# Side-chain swaps in a nanobody against initiation factor IF-3

The target is bacterial translation initiation factor IF-3.

Target sequence: MVREERIRINERIRAKRVRLIDSEGKQLGVFPREEALRKAKDEGMDLLEVAPQADPPVCRILDYGKFKYQQEKRRRKSKKPHDSNVLKEVRLGYRIGEHDFQIKCRKVSKFLGEGHKVKIVLRFRGREMIYQDRGREILERVVQEVEDIGKPASHPAARGRRLEQYIAPKSSK

Starting nanobody, numbered sequentially rather than by an antibody scheme: QVQLQESGGGLVQAGGSLRLSCAASGNTSILGRMGWYRQAPGKEREFVAAIGRSGSTNYADSVKGRFTISRDNAKNTVYLQMNSLKPEDTAVYYCASVLNGYWGQGTQVTVSS

All structures and changes in binding described here are computed predictions, not measurements.

## 1. G52→S/L99→R

The G52→S/L99→R variant is predicted to bind far worse than the starting design, which remains the running best. Originally, binder L99 in CDR3 rests against target helix residues C105, R106 and S109, while binder G52 in CDR2 grazes target E147. The candidate has no reliable pose. An arginine beside target R106 may be repelled, although the two swaps cannot be separated.

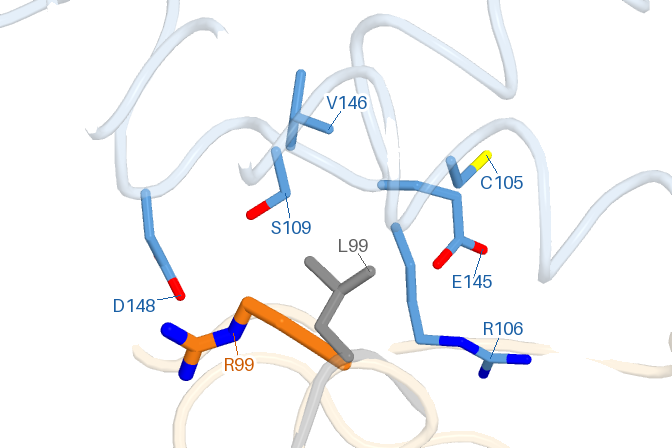
L99→R overlaid on the earlier pose, with the old side chain gray, the new one orange and target residues, including C105, R106 and S109, blue. These views use one predicted model apiece and draw its polar contacts as dashes; a bond that most other predictions lack is treated as absent in the text.

## 2. G32→Y/R33→S/R53→H/N58→Q

Introduced into the running best, G32→Y/R33→S/R53→H/N58→Q severely impairs predicted binding. Binder R33 in CDR1 normally forms a salt bridge with target E147, and binder N58 hydrogen-bonds to target Q144; the other two positions make only glancing contact. No convincing complex emerges. Serine cannot replace the charge pair, which plausibly contributes.

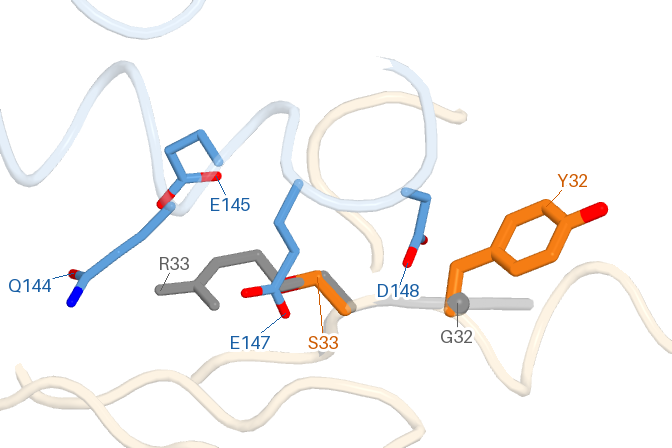
R33→S and G32→Y overlaid on the earlier pose, beside target Q144, E145, E147 and D148.

## 3. R53→Y/L99→I

The prediction for R53→Y/L99→I is much poorer binding. Binder R53 only skims target E147 and D148, but tyrosine removes a positive charge near these acids. Isoleucine keeps binder position 99 hydrophobic while branching closer to the backbone, which may fit the target helix less well. Without a dependable pose, both explanations are tentative.

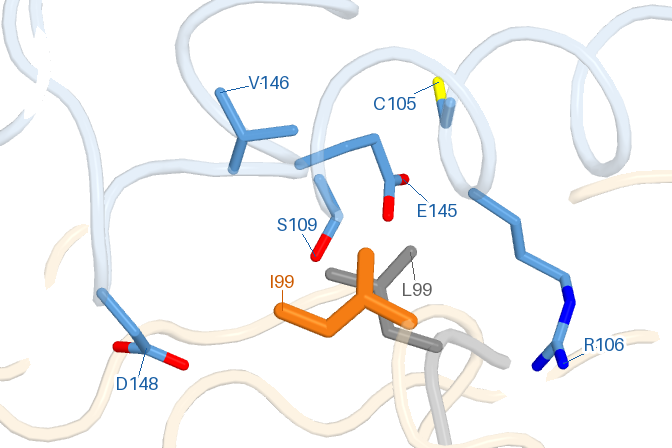
L99→I with target residues including C105, R106 and S109.

## 4. R53→A/L99→T

With R53→A/L99→T, modelled binding deteriorates sharply versus the running best. The binder again loses a charge near target E147 and D148, and threonine offers less nonpolar surface than leucine to target C105, R106 and S109. Either loss could matter, and the candidate cannot be placed with confidence.

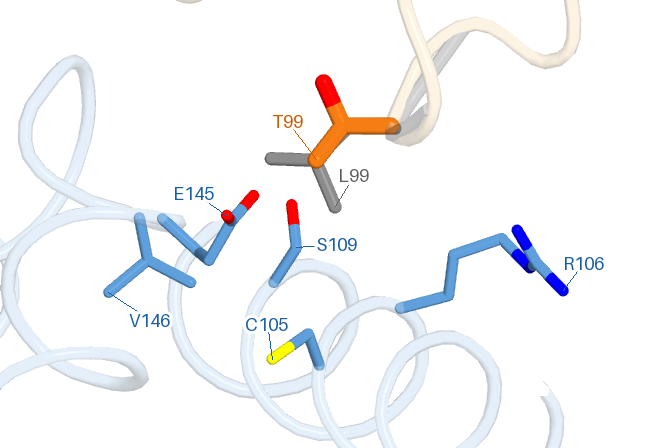
L99→T superimposed on the earlier pose, near target C105, R106 and S109.

## 5. G52→N/V98→R

The G52→N/V98→R variant looks, in the model, like a far weaker binder than the running best. Binder V98 lies against target Q102, and a backbone hydrogen bond links it to target R106. The variant's position is unresolved. Arginine may be too long or too positive here, and asparagine may crowd the space beside target E147.

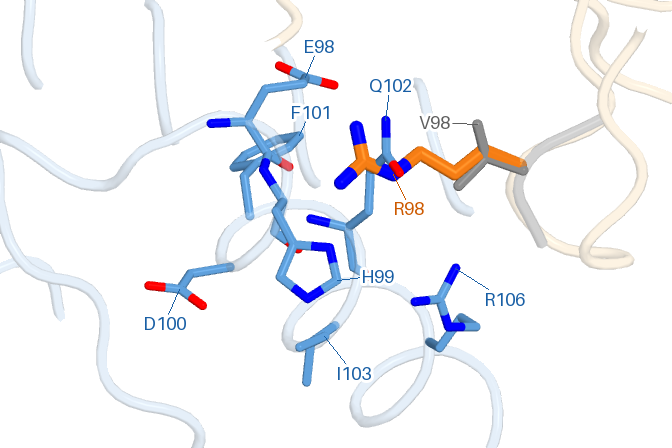
V98→R overlaid on the earlier pose, near target E98, Q102 and R106.

## 6. R33→W/L99→F

Applied to the running best, R33→W/L99→F greatly weakens computed binding. Tryptophan cannot reproduce the salt bridge from binder R33 to target E147, and phenylalanine puts a rigid ring where leucine meets target C105 and S109. Lost charge pairing and excess bulk are both plausible causes, but there is no trustworthy pose to check them against.

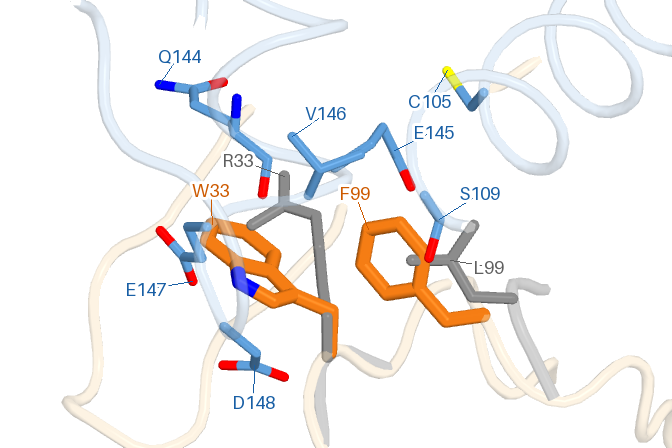
L99→F and R33→W superimposed on the earlier pose, with target C105, S109, Q144 and E147.

## 7. R33→K/V98→P/G101→L/Y102→R

For R33→K/V98→P/G101→L/Y102→R, the predicted result is improved binding, and all four swaps enter the running best. Binder K33 preserves arginine's salt bridge to target E147 and its hydrogen bond to the backbone of target Q144. It also settles against E147 and gains a backbone hydrogen bond with target D148.

In CDR3, binder P98 still meets target Q102, though without valine's backbone bond to target R106. Binder L101 now lies against R106, where glycine made no lasting contact; the hydrocarbon stretch of an arginine can be a good partner for leucine. Binder position 102 has no stable contact before or after. The added packing may explain the gain, but no swap is isolated.

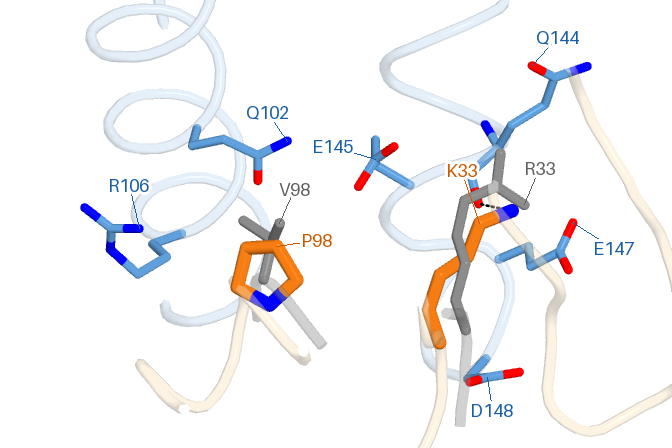
R33→K and V98→P with target Q102, R106, Q144, E147 and D148.

## 8. G52→V/R53→K/L99→M/L101→I

The G52→V/R53→K/L99→M/L101→I variant is expected to bind much less well than the new running best. Both binder leucines that touch target R106 change shape, while valine adds bulk near target E147 and D148. The model finds no credible arrangement, suggesting that retaining hydrophobicity and charge is not enough when shape changes.

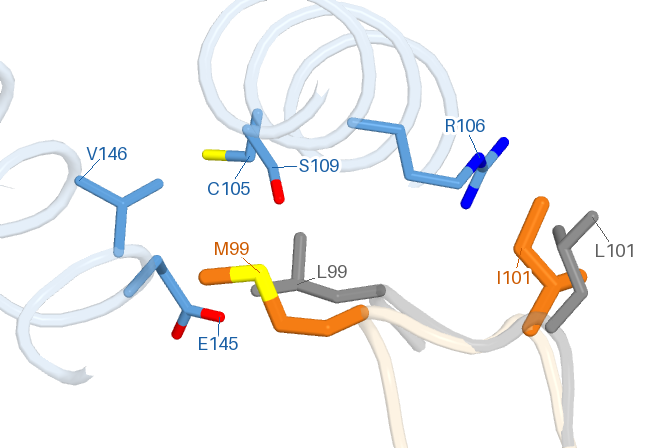
L99→M and L101→I overlaid on the earlier pose, beside target C105, R106 and S109.

## 9. S56→A/N58→Q

Made in the running best, the S56→A/N58→Q change strongly impairs predicted binding. Binder S56 and N58 hydrogen-bond to target E147 and Q144, respectively. Alanine removes the hydroxyl, and glutamine carries the amide one carbon farther out. The lack of a reliable pose suggests that at least one of these CDR2 bonds matters.

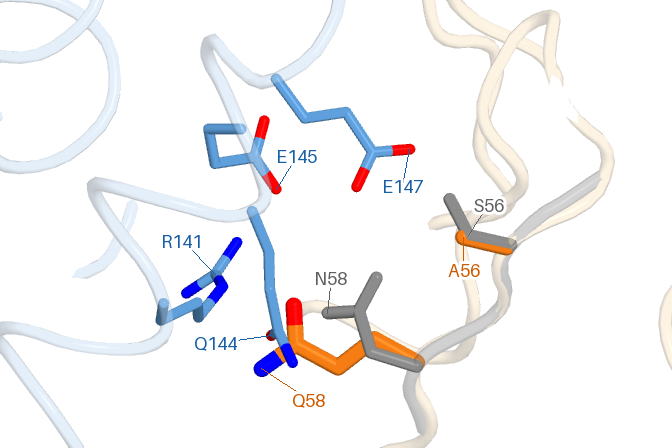
N58→Q and S56→A superimposed on the earlier pose, with target R141, Q144, E145 and E147.

## 10. G32→S/N58→V/P98→I/L99→I

The computed outcome of G32→S/N58→V/P98→I/L99→I is far poorer binding. Valine's side chain cannot make the hydrogen bond from binder N58 to target Q144, and two isoleucines reshape the CDR3 segment facing target Q102, C105 and R106. No well-defined complex results, so the damage cannot be localized.

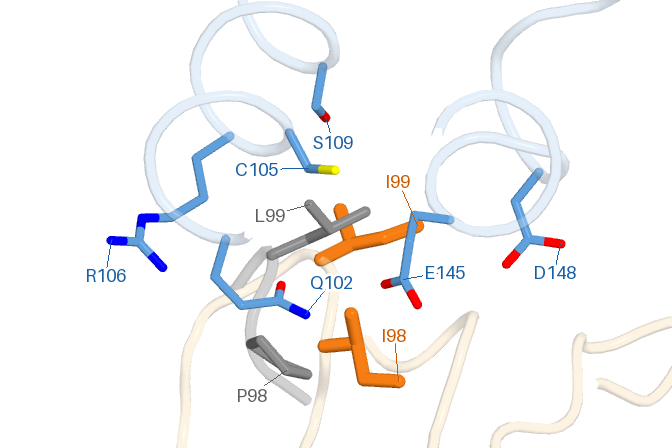
L99→I and P98→I overlaid on the earlier pose, near target Q102, C105, R106 and S109.

## 11. G32→H/L101→V

With G32→H/L101→V, predicted binding deteriorates versus the running best. Binder H32 only brushes target D148, as glycine does, and binder V101 keeps the contact with target R106. The contacts therefore do not explain the decline, although the shorter valine may cover R106 less fully.

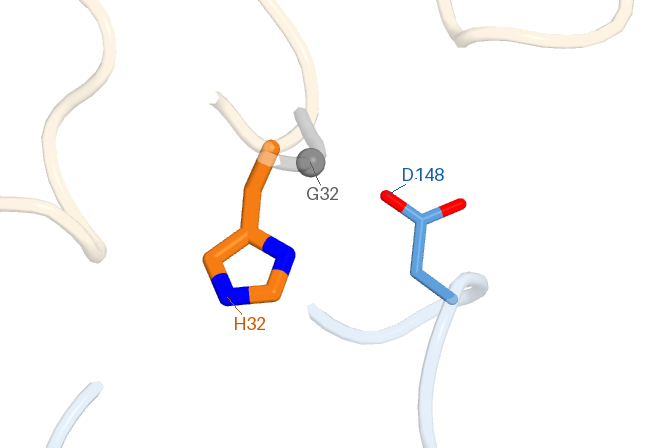
G32→H beside target D148.

## 12. G32→H/A50→G

The G32→H/A50→G variant is predicted to bind far better than the running best and replaces it. Binder H32 now rests on target I149, a nonpolar loop residue suited to the face of a ring. Binder G50 gives up alanine's marginal contact with target E145, and binder framework residue Y37 gains a hydrogen bond to target Q102.

The same histidine lacks the I149 contact in candidate 11. Removing the methyl group at binder position 50 may let the nanobody seat differently, but the two candidates also differ at position 101, so neither swap earns sole credit.

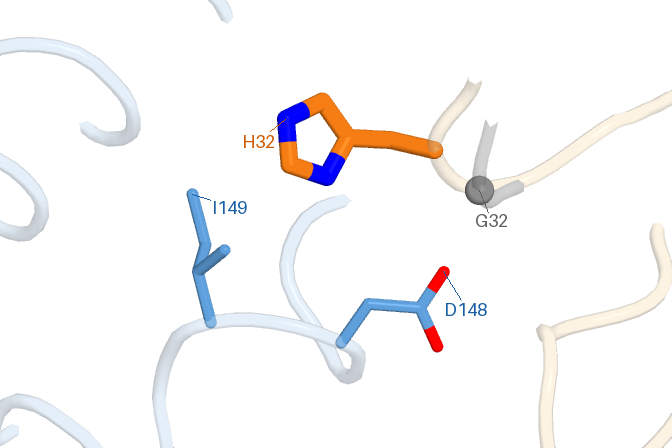
G32→H with target D148 and I149.

## 13. H32→G/K33→R/G50→A/P98→V

Introduced into the running best, H32→G/K33→R/G50→A/P98→V sharply reduces modelled binding. Restoring these starting residues removes the binder's contact with target I149, the packing of position 33 against target E147, and a backbone bond to target R106 that P98 makes in the running best.

The effects also spread: binder R53 loses its hold on target D148, and binder L99 loses contact with target V146. A salt bridge gained between binder D61 and target R134 apparently does not compensate.

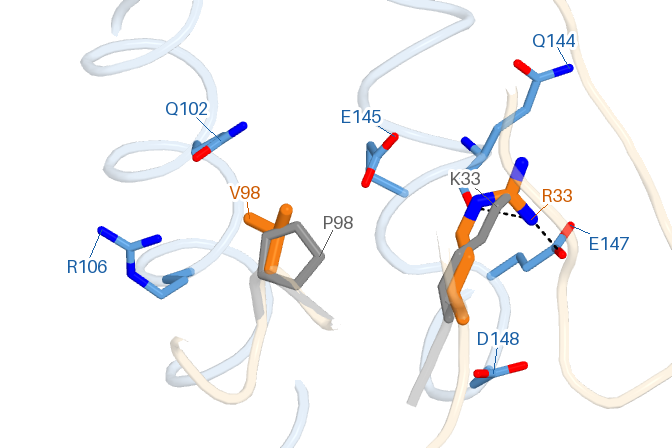
K33→R and P98→V with target Q102, R106, Q144, E147 and D148.

## 14. P98→L/L101→F

The prediction for P98→L/L101→F is much weaker binding. Binder P98 and L101 normally lie against target Q102 and R106, and the candidate has no dependable pose. Leucine releases proline's backbone restraint while phenylalanine adds bulk, either of which could disturb the fit of CDR3 along the helix.

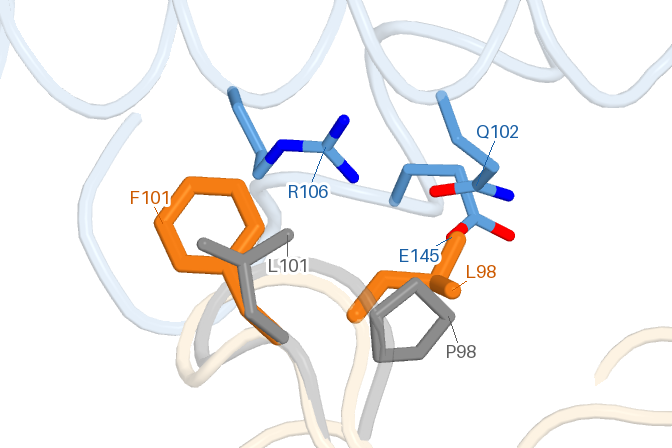
L101→F and P98→L superimposed on the earlier pose, near target Q102, R106 and E145.

## 15. K33→R/N58→D/P98→D/L99→P

With K33→R/N58→D/P98→D/L99→P, computed binding falls far below that of the running best. The swaps remove the binder leucine that contacts target C105, R106, S109 and V146, and put negative charges at positions facing target Q144 and Q102. Both glutamines have acidic neighbors, so repulsion may add to the lost packing, though the new contacts cannot be established.

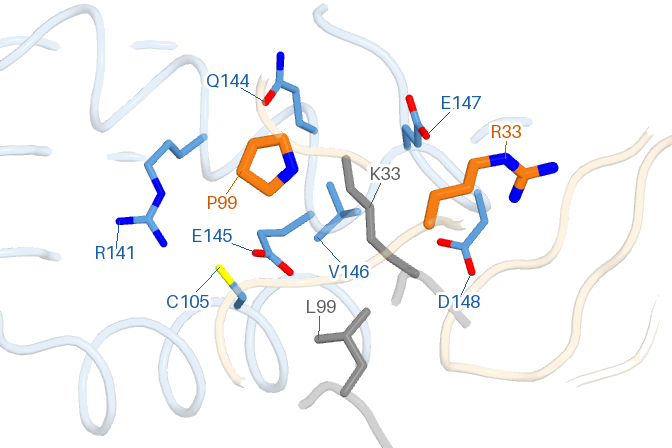
K33→R and L99→P with target residues including C105, Q144, V146 and E147.

## 16. K33→R/G52→T/S54→D/S56→L

The K33→R/G52→T/S54→D/S56→L variant is modelled as a far worse binder than the running best. Binder R33 pairs with target E145 instead of E147 and sits near the like charge of target R141. Binder T52 presses against target Q144 and E147, binder L56 lacks serine's hydrogen bond to E147, and binder D54 loses a faint contact with target D148.

The bonds from binder Y37 to target Q102 and binder R53 to target D148 also disappear, while binder D61 and K64 gain salt bridges to target R134 and E137. Added bulk and negative charge in CDR2 may shift the nanobody away from its fit on the acidic loop.

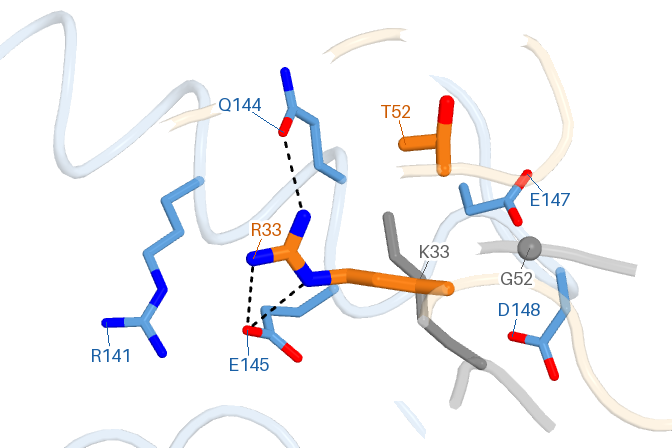
K33→R and G52→T with target R141, Q144, E145, E147 and D148.

## 17. K33→R/L101→G

Applied to the running best, K33→R/L101→G impairs predicted binding. Binder R33 keeps lysine's salt bridge and hydrogen bonds but no longer lies closely against target E147. Binder G101 loses leucine's contact with target R106. Since the polar links survive, reduced packing at one or both positions is the likely cause.

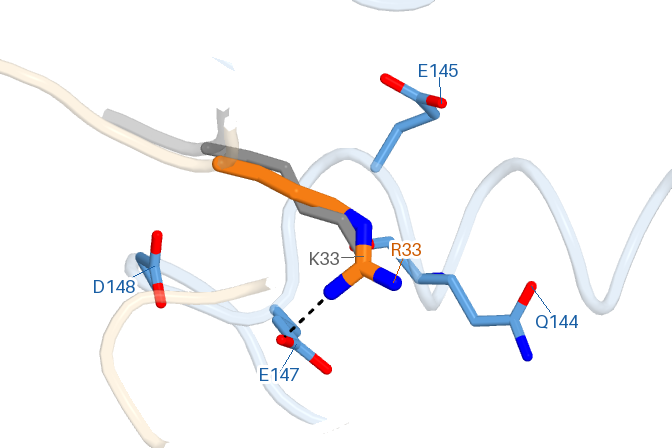
K33→R beside target Q144, E145, E147 and D148.

## Final design and what the target favors

The best design overall is candidate 12, which carries G32→H/R33→K/A50→G/V98→P/G101→L/Y102→R. It is predicted to bind far better than the starting nanobody, with moderate confidence in the modelled interface.

Final sequence: QVQLQESGGGLVQAGGSLRLSCAASGNTSILHKMGWYRQAPGKEREFVAGIGRSGSTNYADSVKGRFTISRDNAKNTVYLQMNSLKPEDTAVYYCASPLNLRWGQGTQVTVSS

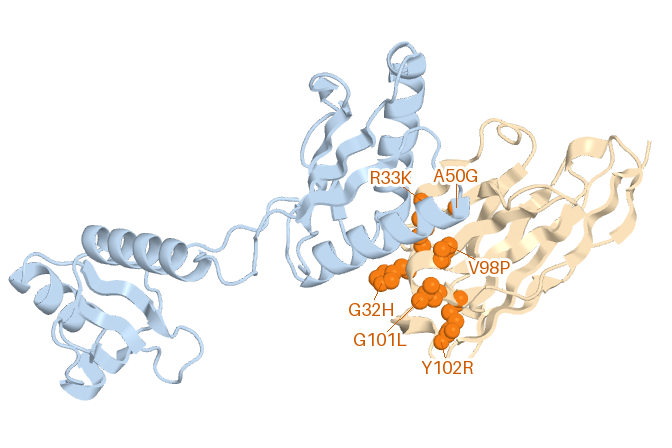
The whole final complex, with the target pale blue, the binder pale orange and side chains that differ from the start as orange spheres.

At target Q144 through I149, the predictions favor a positive charge supported by short polar side chains. Binder K33 pairs with target E147, while binder S56 and N58 hydrogen-bond to target E147 and Q144. Binder R53 engages target D148, and binder H32, in the design that also has G50, rests on target I149.

Along the target helix bearing Q102, C105, R106 and S109, they favor closely fitting nonpolar residues: proline at binder position 98 and leucines at 99 and 101. Binder framework residues extend the interface, Y37 at target E98 and Q102, and F47 at target R141.

The predictions disfavor replacing binder L99 or N58, even conservatively, enlarging G52, or removing the S56 hydroxyl or the charge at position 33. Each of these swaps occurs only alongside others, so their individual costs are uncertain. Salt bridges gained at target R134 or E137 appear to be no substitute for a close fit to both the helix and the acidic loop.